Researcher: One lysine stands out at this site: a positive charge almost at the end of the target's chain, beside a patch that is mostly greasy or polar. What is the target, and what is being docked against it?

Modeller: It is a phospholipid transport system substrate-binding protein from Burkholderiaceae, of the family that carries phospholipids between the two bacterial membranes. The binder is a 63-residue miniprotein with three helices.

Target sequence: MFSSVFKKFLVGLCVLGLGVSVSAYAETPEQLIRRLSSNVTTAIKTDAGLKNGSAARVMSYVDTNIMPYVDFRSMVGSVVGPAWGKASAAEQNELLVESKRYLARTYASSLKGGDITSIDVAPTNGNVVRTRINRNNGKPIAVTYSLRNSGGWKVYDVNVQGVSVISTFRSQFKPIADKSGVAGLTAYLKNKR

Starting binder: ESEAEFRQRLVDRLFDRYHRQERGEESPSDRFTPTERTIAKEYIAIFIGDEEAADRLEAILDQ

This is the structural model for those sequences.
Amino acid sequence: MFSSVFKKFLVGLCVLGLGVSVSAYAETPEQLIRRLSSNVTTAIKTDAGLKNGSAARVMSYVDTNIMPYVDFRSMVGSVVGPAWGKASAAEQNELLVESKRYLARTYASSLKGGDITSIDVAPTNGNVVRTRINRNNGKPIAVTYSLRNSGGWKVYDVNVQGVSVISTFRSQFKPIADKSGVAGLTAYLKNKR
Amino acid sequence: ESEAEFRQRLVDRLFDRYHRQERGEESPSDRFTPTERTIAKEYIAIFIGDEEAADRLEAILDQ
């Protein structure tokens, strides 16, 4: 008989969970970035596709393991500027997909050869997490993540060596979107393979 | 001015010239200093994975 007794039992579990979960189970920004960084570091050492710079594998890994913690739609909108609001939902969605493919194609090879050796995550109590990416073949790269809580902590900006990723891509791509709209930028990224 | 603000201005100057060239427009006459070129080349090597764009940006730095 799972009727009344079962419902009372489930309701009791939900209430207990709500009373504790916000403080006990919520990751902080530091904990989130540390977990993702540790998982990425392990994955690039053990996954042949990531180790060899496979764009398809990089895109698949990012979609599954990283994108749930990134406000990617907001970031792309910030890069594009006013043209974003003039685009249809279908055009926006196509640009989101193609932007991910472009990033995977363009940057997957940076994982090749195991150049990244470790990621140091600085302690913080706030929503700005400083990291250092250590490499075999160069100086460490300073990367800072800005997070906001929107149904969970999500990255909304990344700073590399003191320069915002959003600002950089805006400088690179916004003029194209201004000239040719979101659809034109999508076509441009597709041609970059 | 902070280092971050300096680096951002450098990136903006670089891409402004990049897009002016695509539009057939004249670029500003001010040159990049040796220090600016060093910082910008490091940035291109780290951040600009598009080889064609990176090559053009490096060519702009050498003008």

Modeller: The lysine is Lys192 of the target. Near it are target valines 160, 163 and 165, a polar stretch around Ser171 and Gln172, and two tyrosines, Tyr102 and Tyr107. The structures are models, and every effect on binding described here comes from a computed interface score, not from an experiment.

Researcher: The starting design is the first reference. Its Gly49, in the loop between helices 2 and 3, lightly touches target Thr106 and Tyr107. What does the mutation Gly49 to Val do?

Modeller: The modelled interaction gets much weaker, so the reference stays. The model finds no dependable placement for Val49. Glycine has no side chain, so a likely reason is that this tight loop has little room for a branched one.

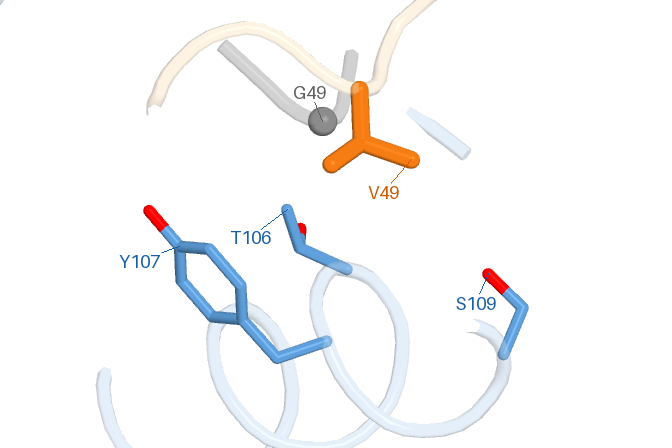
Gly49 to Val on the binder, with the old side chain in gray, the new one in orange and target residues Thr106, Tyr107 and Ser109 in blue. In every panel, a dashed line is a polar contact in that particular model; the description keeps to bonds found in a majority of the models.

Researcher: Next is Phe47 to Leu, in helix 2. The phenylalanine lies against target Val160, Val165, Thr168 and Phe169, and its backbone hydrogen-bonds to Tyr107.

Modeller: This candidate far outperforms the reference in silico and replaces it. Leu47 keeps the backbone hydrogen bond to Tyr107 but touches only Val160 with its side chain. Fewer contacts accompany a better prediction, perhaps because the smaller side chain is easier to accommodate while staying greasy.

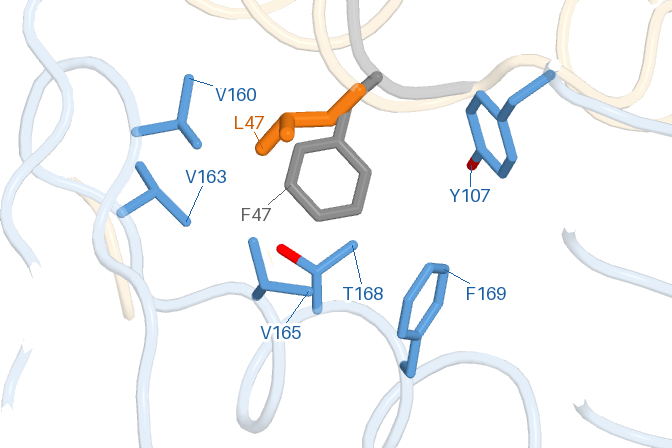
Phe47 to Leu on the binder, shown with target residues Tyr107, Val160, Val163, Val165, Thr168 and Phe169.

Researcher: Now two acids change together: Asp50 to Leu in the loop and Glu52 to Arg in helix 3. In the reference both form salt bridges with target Lys192, and Asp50 also hydrogen-bonds to Tyr102.

Modeller: The pair is predicted to weaken binding severely, and the reference is unchanged. Leu50 still rests against Tyr102 and Lys192, but without a charge to offer, and Arg52 has no steady contact with the target. The likely cause is electrostatic: two negative charges facing a lysine are gone, and a positive one has arrived. The pair doesn't show which mutation costs more.

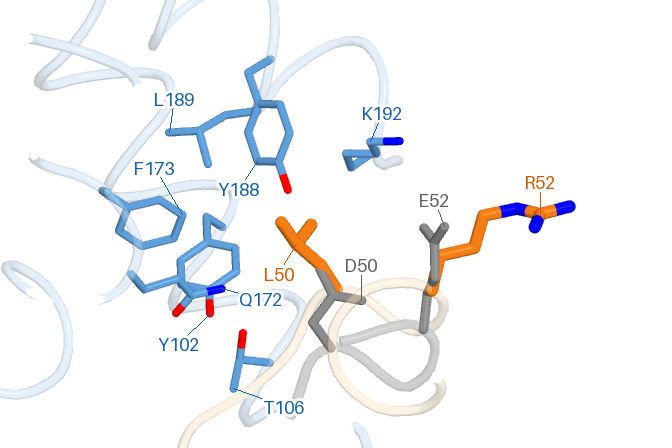
Asp50 to Leu and Glu52 to Arg on the binder, shown with target residues Tyr102, Thr106, Gln172, Phe173, Tyr188, Leu189 and Lys192.

Researcher: Then take Glu52 alone, mutated to Thr, which is shorter and uncharged.

Modeller: The candidate underperforms in silico, though less drastically than that pair, and it is not kept. The salt bridge to target Lys192 disappears, leaving Thr52 in only slight contact with the lysine. Threonine is polar but has no charge to pair with Lys192, which probably explains the loss.

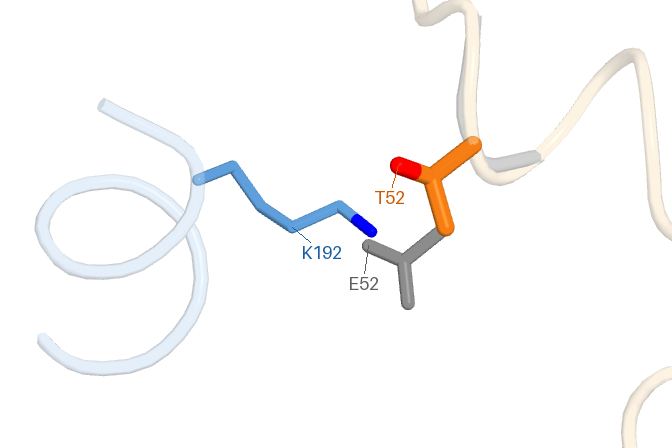
Glu52 to Thr on the binder, shown with target residue Lys192.

Researcher: Glu42, in helix 2, only grazes target Gln161. What if it becomes Phe?

Modeller: The modelled interaction weakens by a large margin, so the reference holds. Phe42 has no trustworthy position in the model, and the old contact was too slight to account for the size of the drop. Losing the glutamate's negative charge may contribute, but that is a tentative reading.

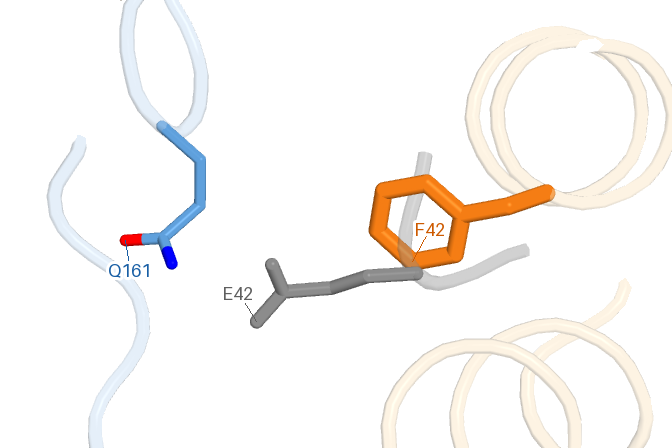
Glu42 to Phe on the binder, with the variant laid onto the earlier design's pose and target residue Gln161 shown.

Researcher: In helix 1, Phe15 lies against target Ser171 and Gln172. Methionine is also greasy, so consider Phe15 to Met.

Modeller: Predicted binding falls far below the reference, which remains in place. The model can't settle where Met15 sits. Since both side chains are hydrophobic, greasiness alone seems not to be enough here; the flat aromatic ring may be what suits this surface.

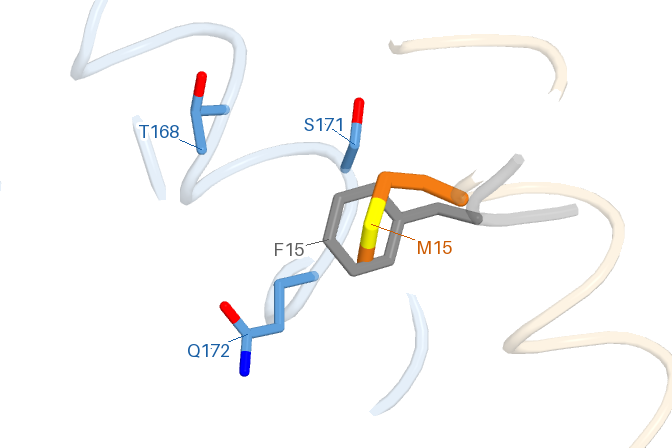
Phe15 to Met on the binder, shown with target residues Thr168, Ser171 and Gln172.

Researcher: The next candidate pairs Asp12 to Glu, in helix 1, with Asp50 to Tyr in the loop. Asp12 hydrogen-bonds to target Ser171.

Modeller: It is predicted to bind more weakly than the reference and is set aside. Glu12 has only a faint contact with Ser171 in place of the hydrogen bond. Tyr50 lies against Tyr102 and Lys192 and gains a hydrogen bond to Tyr188, but it gives up the salt bridge to Lys192. That lost charge pairing could explain the result, although the change at residue 12 may share the blame.

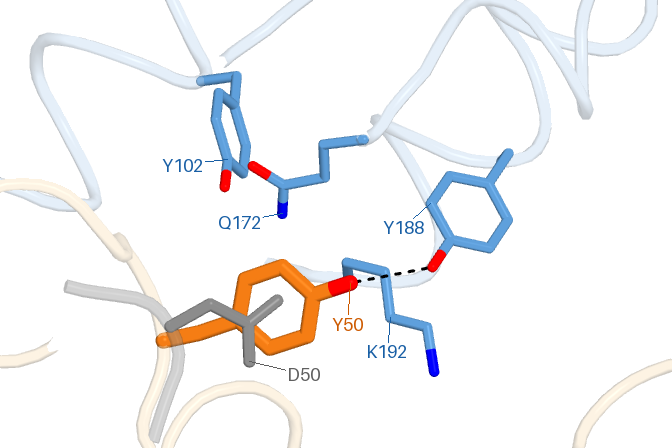
Asp50 to Tyr on the binder, with the old binder laid onto the new pose and target residues Tyr102, Gln172, Tyr188 and Lys192 shown.

Researcher: Two earlier positions return together, as Glu42 to His and Gly49 to Glu. In the current reference, Gly49 makes a backbone hydrogen bond to target Tyr107.

Modeller: The modelled interaction becomes far weaker, and the reference carries on. His42 has no steady contact. Glu49 reaches target Phe6 and Thr106, but the backbone hydrogen bond to Tyr107 is lost. Elsewhere, binder Leu47 gains target Phe9, while Arg7 loses Val163 and Ile46 loses Ile141. A side chain at 49 may again be disturbing the loop, though the pair can't prove it.

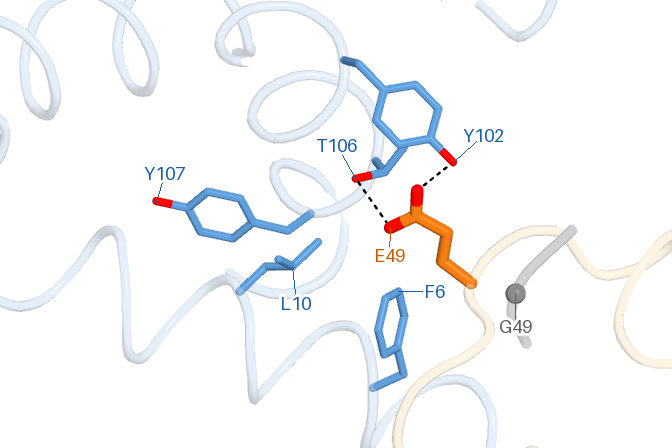
Gly49 to Glu on the binder, shown with target residues Phe6, Leu10, Tyr102, Thr106 and Tyr107.

Researcher: Another pair: Ile48 to Val in the loop and Ala53 to Pro in helix 3. Ile48 lightly touches target Tyr107, Thr168 and Gln172, and Ala53 lightly touches Gln172.

Modeller: This one falls far short of the reference in silico and is dropped. Neither new residue is placed with any certainty, so the contacts offer no explanation. Proline is the more drastic swap, since it can't donate a backbone hydrogen bond, but nothing here separates its effect from valine's.

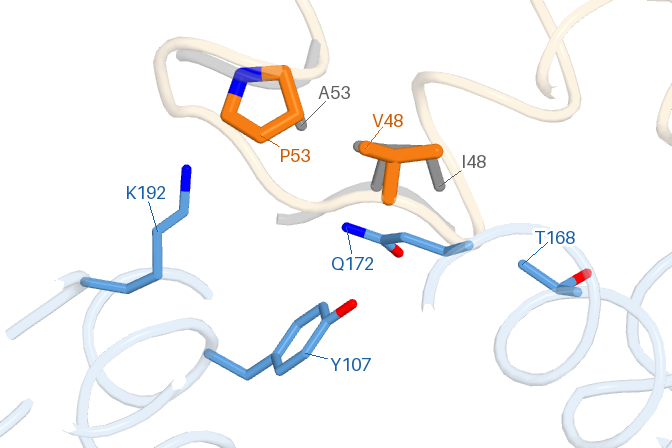
Ile48 to Val and Ala53 to Pro on the binder, with the variant laid onto the earlier design's pose and target residues Tyr107, Thr168, Gln172 and Lys192 shown.

Researcher: Back to helix 2, with Tyr43 to Leu and Leu47 to Trp. Tyr43 rests against target Val163 and Thr168 and hydrogen-bonds to Thr168.

Modeller: The pair is predicted to weaken binding, so it is not adopted. Leu43 keeps Val163 but loses Thr168. Trp47 retains the backbone bond to Tyr107 and spreads over Val160, Val163, Ser164, Val165 and Thr168. Binder Gln8 and Val11 gain contacts with Ser167 and Thr168, while Ile46 loses Ile141 and Gly49 loses its backbone bond to Tyr107. Perhaps the bulky tryptophan gains its contacts at its neighbours' expense.

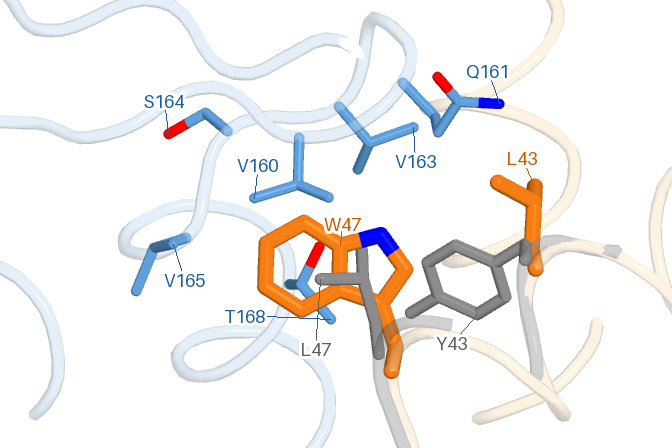
Tyr43 to Leu and Leu47 to Trp on the binder, shown with target residues Val160, Gln161, Val163, Ser164, Val165 and Thr168.

Researcher: What about Glu52 to Trp, a large aromatic facing target Lys192?

Modeller: Predicted binding is essentially unchanged, and the reference is retained. Trp52 lies against Lys192 where the glutamate formed a salt bridge. Binder Asp50 also loses its salt bridge to Lys192 but settles against Tyr102. An aromatic face can interact favorably with a positive charge, which may offset the lost pairing.

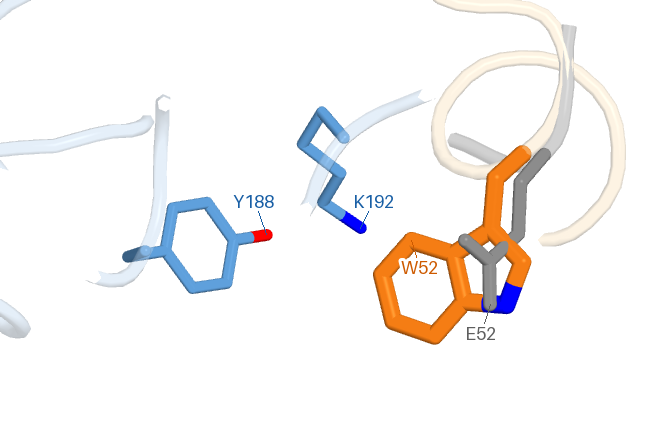
Glu52 to Trp on the binder, shown with target residues Tyr188 and Lys192.

Researcher: In helix 1, His19 hydrogen-bonds to the backbone of target Ser171 and Gln172 and leans on Pro175. The mutation is His19 to Asn.

Modeller: The modelled interaction gets stronger, and this candidate becomes the reference. Asn19 keeps the hydrogen bond to the backbone of Ser171 but gives up Gln172 and Pro175. Around it, binder Ala4 meets Gly162, Gln8 hydrogen-bonds to the backbone of Ser164, and Val11 meets Val163; Arg7 loses Val163 and Asp12 loses its bond to Ser171. A smaller polar side chain may let helix 1 sit better.

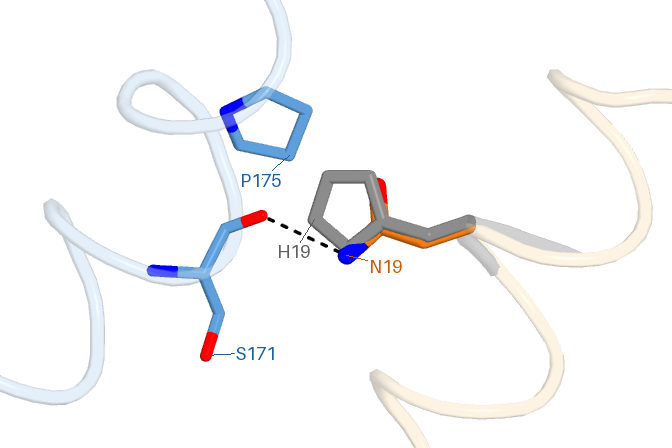
His19 to Asn on the binder, with the old binder laid onto the new pose and target residues Ser171 and Pro175 shown.

Researcher: Now Asn19 to Tyr, together with Ile48 to Tyr in the loop.

Modeller: The candidate is far weaker by prediction, and the reference stands. Tyr19 bonds to the backbone of Gln172 and lies against Gln172, Pro175 and Ile176; Tyr48 touches Phe169 and hydrogen-bonds to Gln172. Yet the whole binder shifts, and Ala4 and Gln8 lose their contacts with Gly162, Ser164 and Ser167. Two bulky rings probably force that movement, though their shares can't be divided.

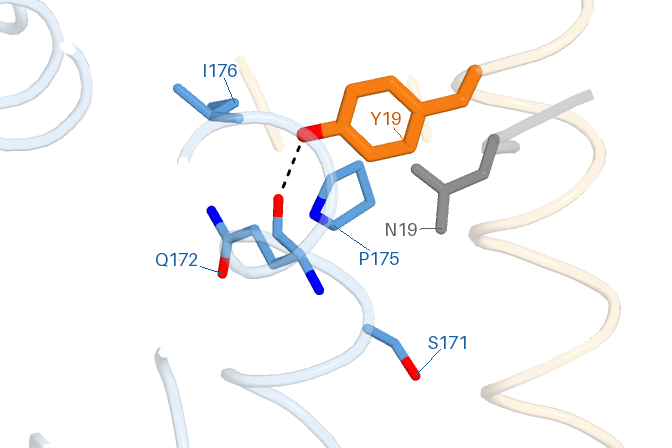
Asn19 to Tyr on the binder, shown with target residues Ser171, Gln172, Pro175 and Ile176.

Researcher: Next, Arg7 to Gln in helix 1 with Leu47 to Tyr in helix 2. Arg7 has slight contact with target Gln161 and Val163, and Leu47 now lies against Val165.

Modeller: The pair greatly underperforms the reference in silico and is rejected. Neither Gln7 nor Tyr47 has a reliable position. Tyrosine brings bulk and a polar group to a greasy spot, a plausible problem, but the loss of arginine's charge can't be excluded.

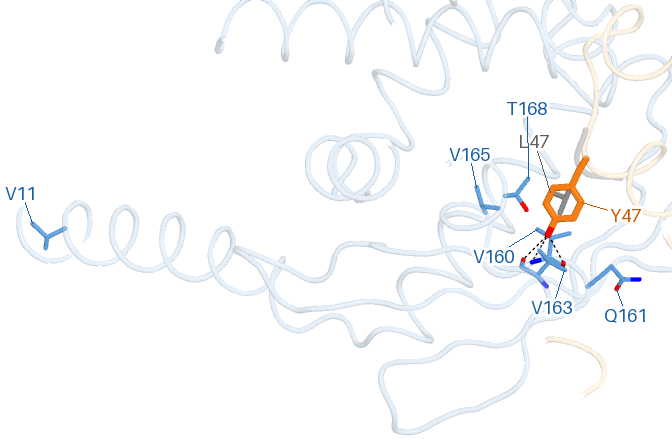
Leu47 to Tyr on the binder, shown with target residues Val11, Val160, Gln161, Val163, Val165 and Thr168.

Researcher: Tyr43 to Leu comes up again, this time with Ala53 to Ile in helix 3.

Modeller: This pair outperforms the reference in silico and takes its place. Leu43 keeps Val163 while losing Thr168 and its hydrogen bond, and Ile53 rests against Gln172 more firmly than alanine did. Also, Arg7 hydrogen-bonds to the backbone of Gln161, Leu47 reaches Val163, and Asp50 hydrogen-bonds to Tyr102. Extra greasy surface at 53 may help, but the gain belongs to the pair.

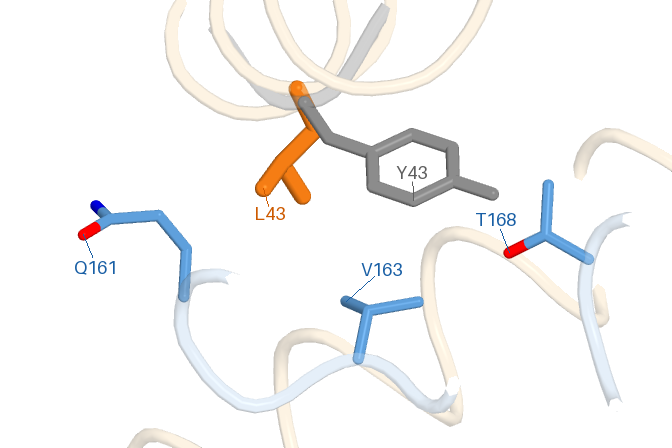
Tyr43 to Leu on the binder, shown with target residues Gln161, Val163 and Thr168.

Researcher: And Glu51 to Lys, at the start of helix 3?

Modeller: The prediction hardly moves, so the reference is kept. Neither side chain has steady contact with the target, which fits a reversal of charge that makes little difference.

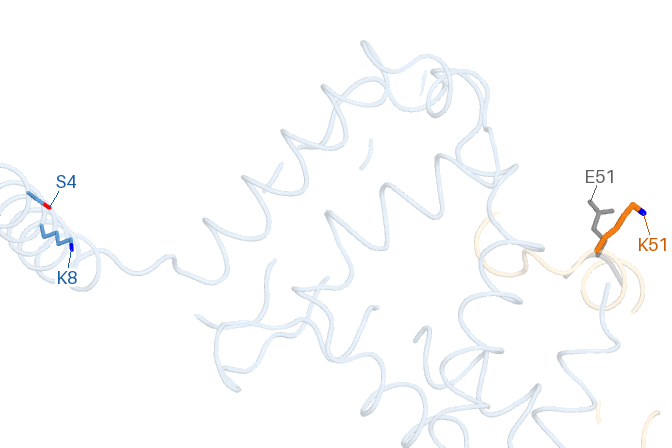
Glu51 to Lys on the binder, shown with target residues Ser4 and Lys8.

Researcher: Which design is the overall best, and how does it compare with the start?

Modeller: It is the reference carrying Phe47 to Leu, His19 to Asn, Tyr43 to Leu and Ala53 to Ile, and it is predicted to bind far better than the starting design.

Final binder: ESEAEFRQRLVDRLFDRYNRQERGEESPSDRFTPTERTIAKELIAILIGDEEIADRLEAILDQ

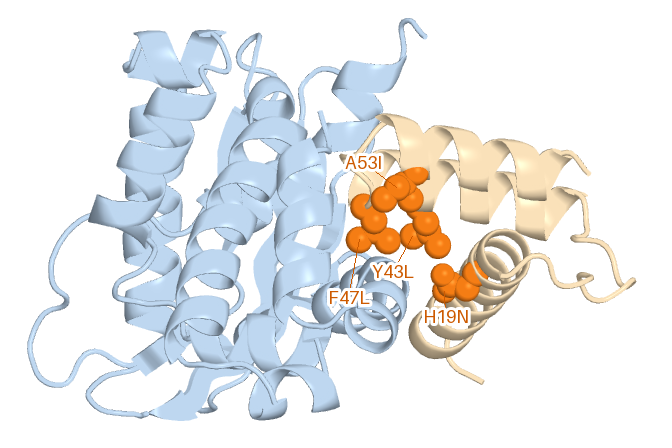
The whole final complex, with the target in pale blue, the binder in pale orange and the side chains that differ from the start as orange spheres.

Researcher: What, then, does this target want from a binder?

Modeller: The predictions favor negative charge facing target Lys192. Asp50 and Glu52 both supply it; threonine at 52 is worse, while tryptophan holds level. Leucine or tyrosine at 50 appears only in losing pairs. Against the target's valines, they favor a modest greasy residue at 47: leucine beats phenylalanine outright, and tryptophan and tyrosine fail in pairs. Leucine at 43 is less certain, since it occurs in one losing pair and one winning pair.

Near Ser171 and Gln172, Phe15 looks worth keeping, and a small polar asparagine at 19 is preferred to histidine. Isoleucine at 53 is promising but untested alone. Gly49 is best left bare, as valine fails by itself and glutamate fails in a pair. Glu42 also merits keeping: both replacements do badly, and in the final model it forms a salt bridge with target Lys139. What to avoid is positive charge near Lys192, bulk at 47 or 19, and the assumption that more contacts mean a stronger predicted interaction.